Reading a minibinder's interface with tail completion protein gp17

The target is tail completion protein gp17 from Hyphomonas sp., or possibly one domain of it. The site is a face made mostly of beta strands, with aromatic, aliphatic and charged side chains and a few bordering loops. The binder is a 64-residue minibinder.

Target sequence: MIERANRALIKASTAALQADAGLAAAFAGKPVQVLEIVPEMGPSRPVKYPLVTFGGAEKQRLPDSCGKARALVSLFVQVWDADQTITRLSDIAEACEAPLLKLALAPETGLAINARRHVVTRCQYDRDSALLYGLCQIEFQVNALAG

Starting binder: SPRISVLQMPITRYIDGKERPGLIIPFQVKYEDGRIRLGDIEVNEAKPLSKEQMEELVRKKLNQ

Folding the sequences together gives this model.
Amino acid sequence: MIERANRALIKASTAALQADAGLAAAFAGKPVQVLEIVPEMGPSRPVKYPLVTFGGAEKQRLPDSCGKARALVSLFVQVWDADQTITRLSDIAEACEAPLLKLALAPETGLAINARRHVVTRCQYDRDSALLYGLCQIEFQVNALAG
Amino acid sequence: SPRISVLQMPITRYIDGKERPGLIIPFQVKYEDGRIRLGDIEVNEAKPLSKEQMEELVRKKLNQ
């Protein structure tokens, strides 16, 4: 099951972020939006800011431990906003940290998270394009439950 | 022609069990018909890229 670690982590992270009261508070009265897949947007489906998306997950297989497969997975959680200040962007990006640092995988996945590490939270604003972007990078060590 | 907006931001990537510097390139593409596409590109290059280099990477990703 270690081959499905990225999908399991993204699914669990989406649910945890969607349910998190701290993240909801950071949205400051706007609807909480956490999307695994960003749909195509346009005049009939405009972008509604702020939103949280996943840039992806990077998995590296580690040596087995006690006969159980292990992987290191780096998860890139992204925040997009259209506010002219970075305050709401930063609040949302930082609010992603706590629920991910206590994330648990359901036993049905056949996987468990052994370690969680916050790597970085960083926000950037481009005045020319009015693009506001936040990144929250969390590292997970995951093992298979069965050897 | 579509309007491409890009940023570049340092990240940590993992290659062969080691932390390596890399870049993430978040982007927004606004098409003339009003469509908008958000995305990102991760690269192993630690040296900053020019705006033109980033836009070319976005165009390649959009054509995949």
């Amino acid at each position: 099951m270690i081959e499905r670690a990225n999908r399991a982590l993204i699914k669990a992270s989406t649910a945890a972020l969607q349910a998190d009261a701290g993240l909801a508070a950071a949205f400051a009265g706007k609807p909480v939006q956490v999307l695994e897949i960003v749909p195509e947007m346009g005049p009939s489906r405009p972008v509604k800011y702020p939103l949280v998306t996943f840039g992806g997950a990077e998995k590296q297989r580690l040596p087995d431990s006690c006969g159980k497969a292990r992987a290191l997975v780096s998860l890139f959680v992204q925040v997009w906003d259209a506010d002219q200040t970075i305050t709401r962007l930063s609040d949302i990006a930082e609010a992603c940290e706590a629920p991910l640092l206590k994330l648990a995988l359901a036993p049905e996945t056949g996987l468990a998270i052994n370690a969680r590490r916050h790597v970085v939270t960083r926000c950037q604003y481009d005045r020319d394009s009015a693009l506001l972007y936040g990144l929250c990078q969390i590292e997970f060590q995951v093992n298979a439950l069965a050897g | 022609s579509p309007r491409i907006s890009v940023l570049q931001m340092p990240i940590t990537r993992y290659i062969d069990g080691k932390e390596r510097p890399g870049l993430i390139i978040p982007f927004q593409v606004k098409y003339e018909d009003g469509r908008i596409r958000l995305g990102d590109i991760e690269v192993n290059e630690a040296k900053p890229l020019s705006k033109e280099q980033m836009e070319e990477l976005v165009r390649k990703k959009l054509n995949q």

Every structure and binding effect here is computed, and none is measured. Each design is made from the running best and compared with it, beginning with the starting binder. Replacements are always in the binder.

Q: Is predicted binding diminished in the I24V, D40G design?

A: Yes, diminished. In the binder's third strand, I24 rests against target L135, which the shorter valine only grazes. In the fourth, glycine gives up D40's hydrogen bond to target Q78. Either loss could be responsible.

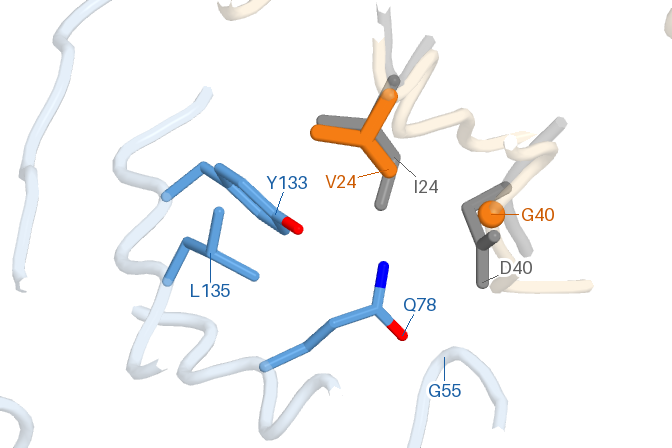
I24V and D40G near target G55, Q78, Y133 and L135, with old side chains gray, new ones orange and target residues blue. In every panel, a dashed line is a polar contact in that particular model; a bond that most other predictions lack is treated as absent in the text.

Q: What do I11Y, I36V and L38V do to binding?

A: They greatly weaken predicted binding. Binder Y11 still meets target F76, binder V36 keeps its backbone pairing with target M41, and binder V38 still reaches target W80. Elsewhere, binder L7, M9 and I24 each lose a contact, which suggests a poorer overall fit without identifying its cause.

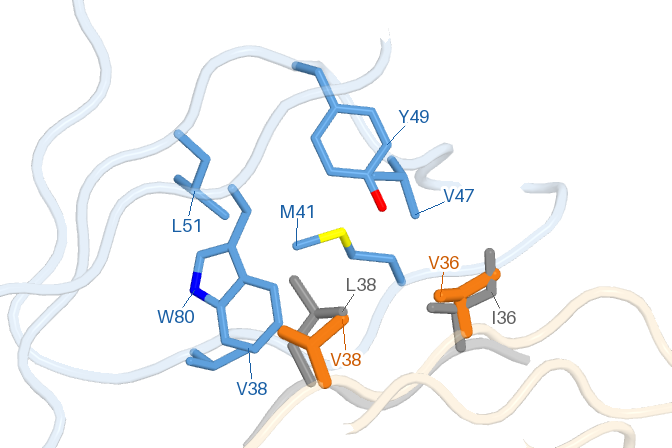
I36V and L38V with target V38, M41, V47 and W80.

Q: How would binding shift if the binder took on L7F and E42S?

A: It is predicted to stay about the same. In a binder loop, phenylalanine covers the same target Q124, D126, L131 and Y133 as leucine, so this patch seems to have room for a ring. At binder position 42, both glutamate and serine make only glancing contact.

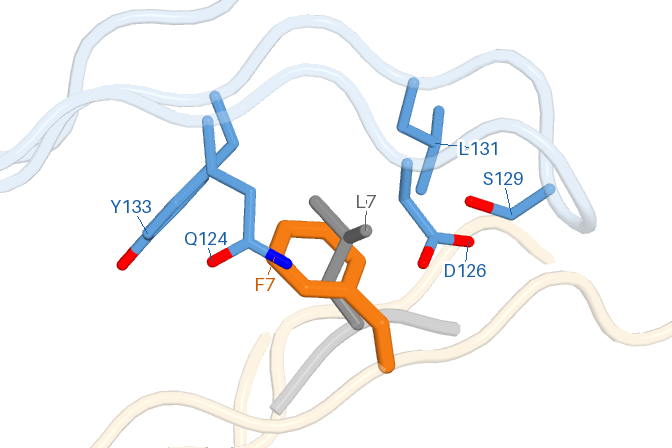
L7F with target Q124, D126, L131 and Y133.

Q: Is predicted binding diminished in the T12K, Y14R, Q28T design?

A: No; it is enhanced, and this design becomes the running best. In the binder's second strand, K12 keeps the backbone hydrogen bond to target Q137 and adds contact with target V119. Binder R14 stays against target L72 and trades tyrosine's hydrogen bonds to target R117 and E139 for a salt bridge with E139, despite the nearby positive charge of R117. Binder position 28 exchanges a hydrogen bond to target Y49 for contact with target W80. Any of the three could contribute.

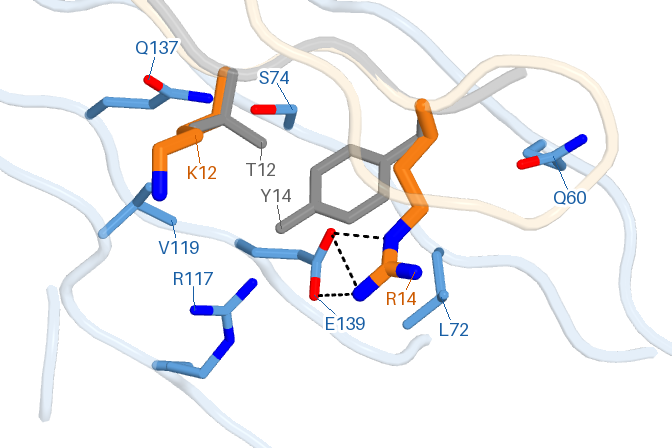
Y14R and T12K with target L72, R117, V119, Q137 and E139.

Q: What do M9D and I15Q do to binding?

A: They sharply weaken predicted binding, and the binder can no longer be placed reliably. Binder M9 lies across target R122, C123, Q124, Y133 and L135, whereas binder I15 only brushes target Q60. Putting a short, charged aspartate on methionine's partly nonpolar patch is the likelier problem, though the new contacts are unknown.

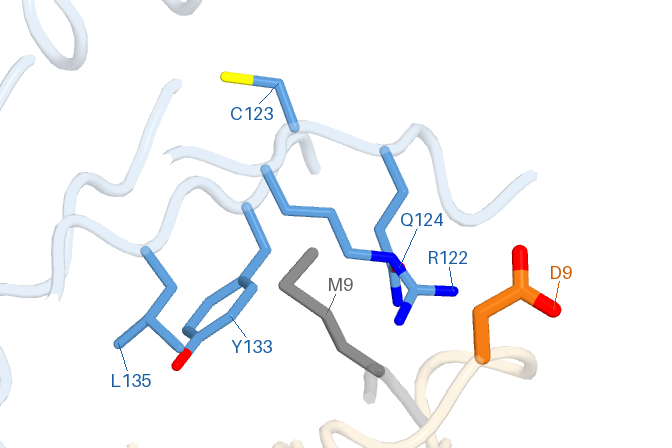
M9D with target R122, C123, Q124, Y133 and L135.

Q: How would binding shift with R13Y, R14E and I36V?

A: It is expected to weaken. Binder Y13 lies against target E58 and F76 but loses arginine's salt bridge to E58. Binder E14 pairs with target R117 and sits near the like charge of target E139, while binder E19 loses its own bridge to R117. The two glutamates may compete for one partner. Binder V36 keeps isoleucine's contacts.

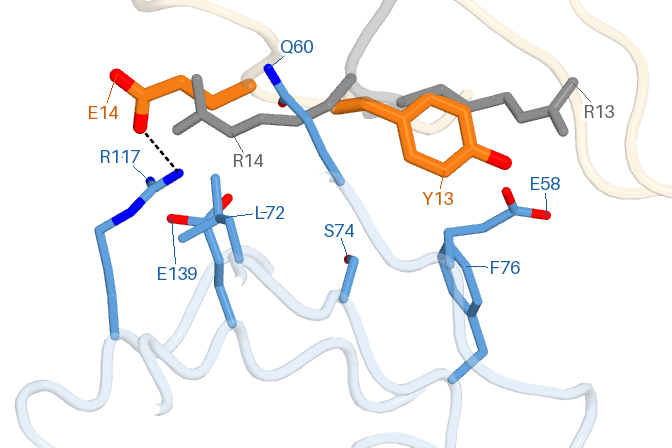
R14E and R13Y with target E58, F76, R117 and E139.

Q: Is predicted binding diminished in the I11L, E19Y, D40Y design?

A: Yes, diminished. Binder L11 still meets target F76. Binder Y19 replaces the salt bridge to target R117 with hydrogen bonds to R117 and E139, and binder Y40 exchanges the hydrogen bond to target Q78 for one to the target's G55 backbone. The new bonds may not repay those losses, and binder L7 and I24 also lose contact with target Y133 and L135, respectively.

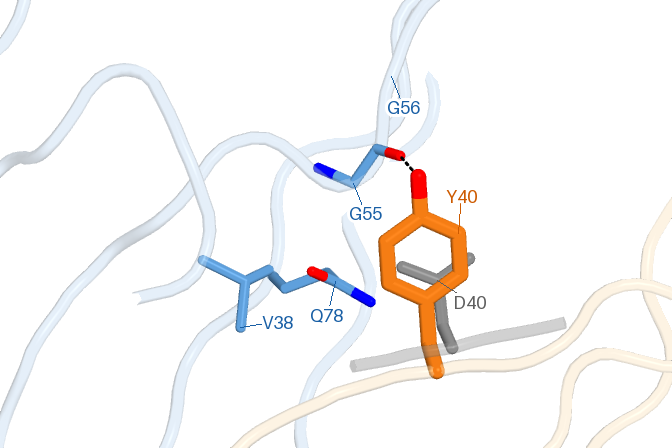
D40Y with target V38, G55, G56 and Q78.

Q: What do L7E and I11T do to binding?

A: They weaken it severely in the prediction. Binder E7 hydrogen bonds to target Q124, but leaves target L131 and Y133 and brings a negative charge beside target D126. Binder T11 gives up target F76 for a hydrogen bond to target Q137. These polar contacts appear to be poor substitutes for nonpolar packing.

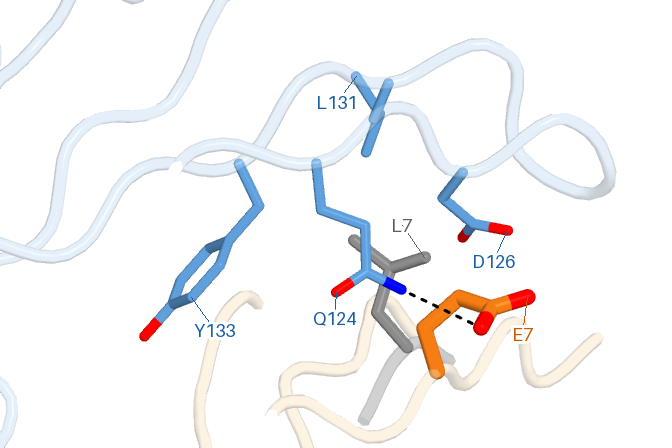
L7E with target Q124, D126, L131 and Y133.

Q: How would binding shift if the binder took on S5N, M9E and I24E?

A: It is predicted to fall steeply, with no dependable bound arrangement. In the running best, binder S5 sits against target S129, and binder M9 and I24 both contact target L135. Burying two carboxylates there would probably be costly, and this is consistent with the design containing M9D.

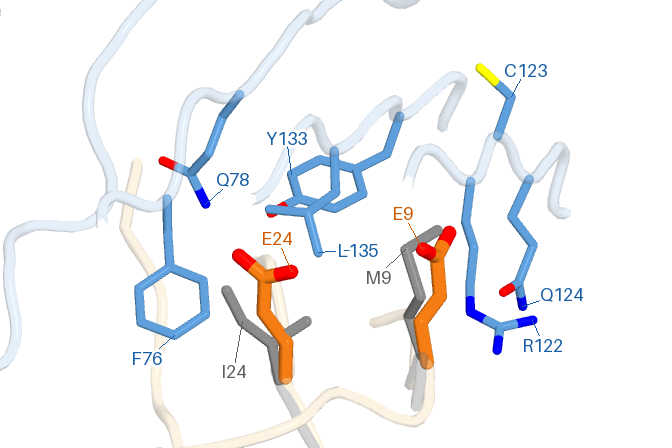
M9E and I24E, laid onto the earlier design's pose, with target F76, R122, Y133 and L135.

Q: Is predicted binding diminished in the I41V, E42K design?

A: No; it is enhanced, and this design is the new running best. Neither side chain at binder position 41 makes lasting contact with the target. Binder E42 sits near the like charge of target E58, whereas K42 hydrogen bonds to the target's G55 backbone and lies against target F76. Since the design with E42S shows no gain, lysine's new contacts may matter more than removing the acid, though I41V could help indirectly.

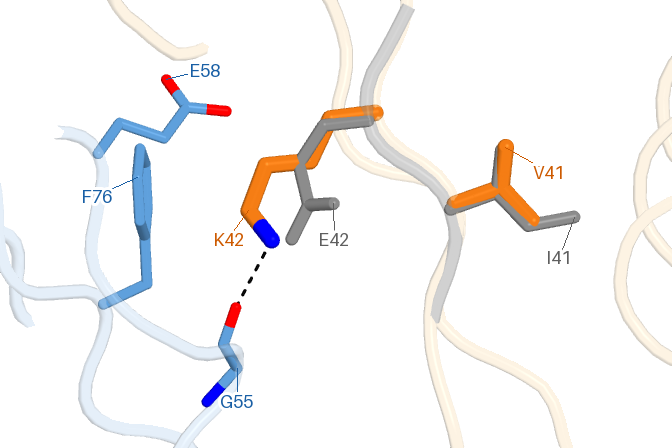
E42K and I41V with target G55, E58 and F76.

Q: What do S5G, L7A and M9L do to binding?

A: Nothing notable; predicted binding holds steady. Binder G5 loses serine's hydrogen bond to target S129, and binder A7 gives up most of leucine's packing. Binder L9 keeps target R122, C123 and Y133, exchanging L135 for Q124. Binder R35 also forms a salt bridge with target E40, which may compensate. Position 7 apparently need not be large, at least in this combination.

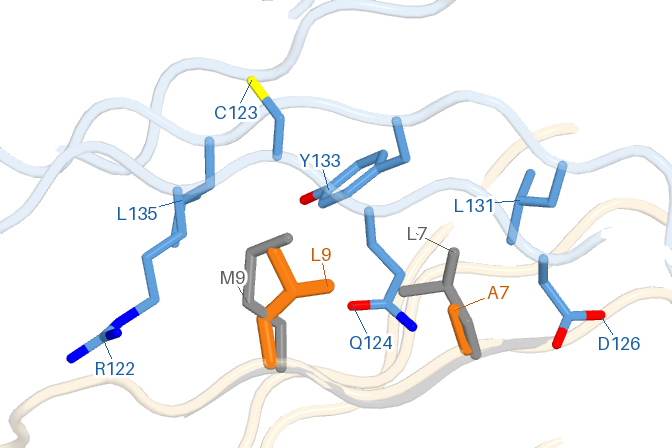
M9L and L7A with target R122, C123, Q124, L131 and Y133.

Q: How would binding shift with L7H, D33Y and L38I?

A: It is expected to weaken greatly. Binder H7 retains only target D126 from leucine's patch, and neighboring binder S5 and V6 lose their hold on target S129. Binder I38 moves from target W80 to target V38, and binder D40 loses its bond to target Q78. Binder position 33 just skims target P43, before and after. A more polar residue at 7 and a beta-branched one at 38 are both plausible causes.

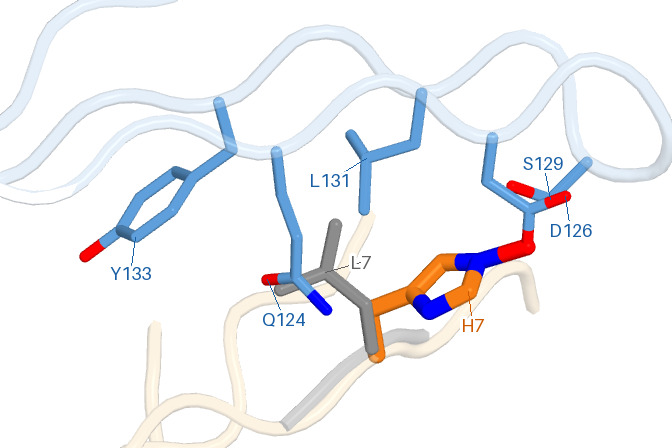
L7H with target Q124, D126, S129, L131 and Y133.

Q: Is predicted binding diminished in the R13N, G39A, K42T design?

A: Yes, diminished. Binder N13 lacks the salt bridge to target E58, and binder T42 loses lysine's bond to target G55 and most of its contact with target F76. Binder A39, like glycine, has little contact with target W80. Losing two long, positive side chains near an acid probably explains the decline.

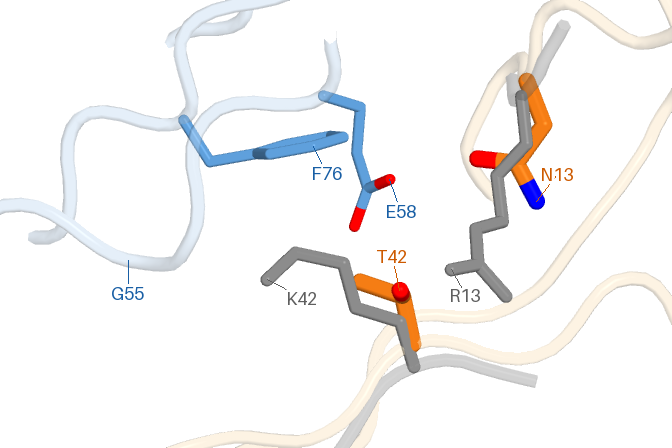
K42T and R13N with target G55, E58 and F76.

Q: What do V6Q, K12Y and G39Y do to binding?

A: They weaken predicted binding by a wide margin, and the binder settles in a different position. The backbone hydrogen bond at binder position 6 moves from target S129 to D126, and binder T28 leaves target W80. Binder Y12 keeps lysine's contacts with target V119 and Q137, while binder Y39 hardly reaches W80. The added bulk may cause the movement, but the contacts do not show how.

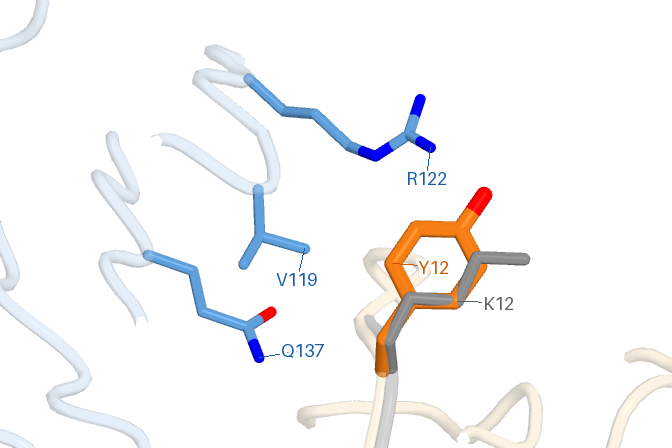
K12Y with target V119, R122 and Q137.

Q: How would binding shift if the binder took on I11S, R14S and R35N?

A: It is predicted to drop sharply. Binder S11 loses target F76 and finds no stable partner. Binder S14 leaves target L72 and has a hydrogen bond to target E139 in place of the salt bridge. Binder position 35 remains at the fringe of the target loop around M41. The serines seem too small to do the packing of the residues they replace.

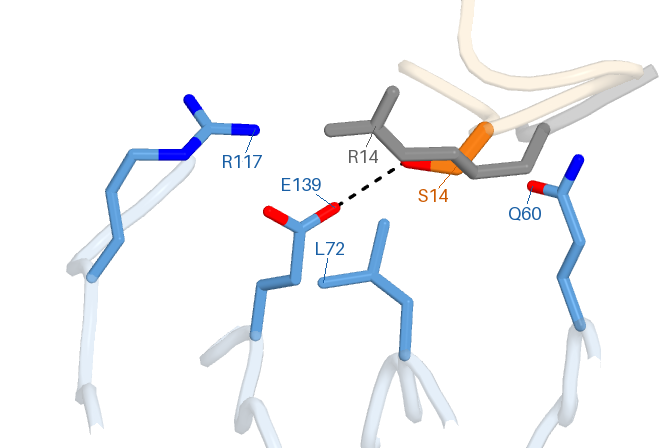
R14S with target Q60, L72, R117 and E139.

Q: Is predicted binding diminished in the S5H, R13K, P26M design?

A: No, it is about the same. Binder K13 preserves the salt bridge to target E58, suggesting that either positive residue serves. Binder M26 keeps proline's contacts with target W80 and Y133 and adds Q78. Binder H5 stays against target S129 but loses serine's hydrogen bond. Gains and losses may cancel.

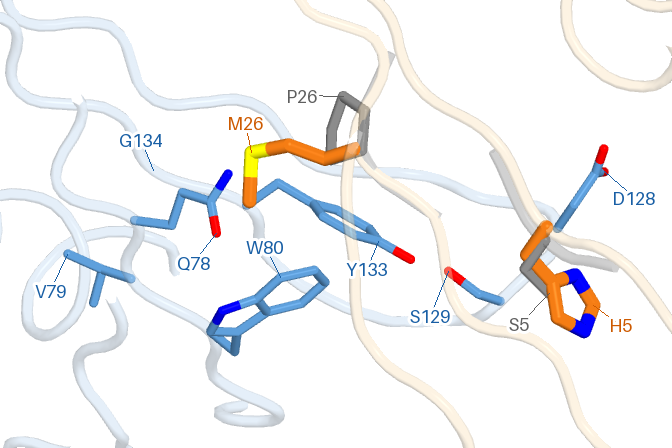
P26M and S5H with target Q78, W80, S129 and Y133.

The best design overall carries T12K, Y14R, Q28T, I41V and E42K. Its predicted binding is far better than that of the starting binder, and its interface is modelled with confidence.

Final binder: SPRISVLQMPIKRRIDGKERPGLIIPFTVKYEDGRIRLGDVKVNEAKPLSKEQMEELVRKKLNQ

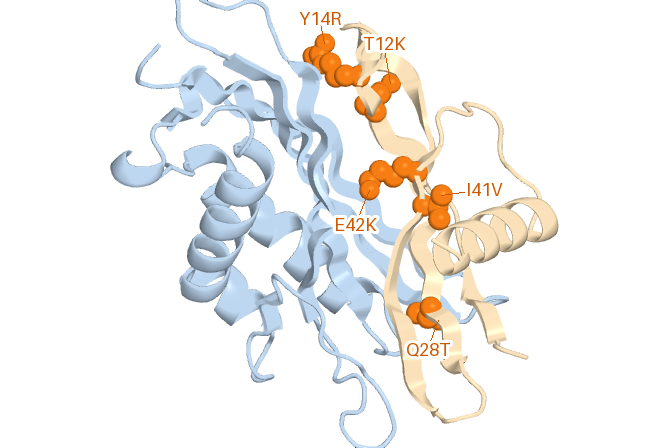
The whole final complex, with the target pale blue, the binder pale orange and side chains that differ from the start as orange spheres.

Because every design combines replacements, preferences at single positions are inferences. The predictions favor a nonpolar center on the binder: methionine or leucine at 9 against target C123 and Y133, isoleucine at 11 against target F76, isoleucine at 24 against target L135, and leucine at 38 against target W80. Position 7 accepts nonpolar side chains of varied size, and 26 accepts proline or methionine.

Around that center, they favor long, positive binder side chains: lysine at 12 over target V119, arginine or lysine at 13 for target E58, arginine at 14 for target E139, and lysine at 42 by target G55 and F76. They also favor keeping binder E19 for target R117, T28 for target W80, D40 for target Q78, and the backbone bonds to target M41, S129 and Q137.

The predictions argue against binder acids at 7, 9, 14 and 24, histidine at 7, small polar residues at 11 and 14, beta-branching at 38, and loss of the positive charge at 13.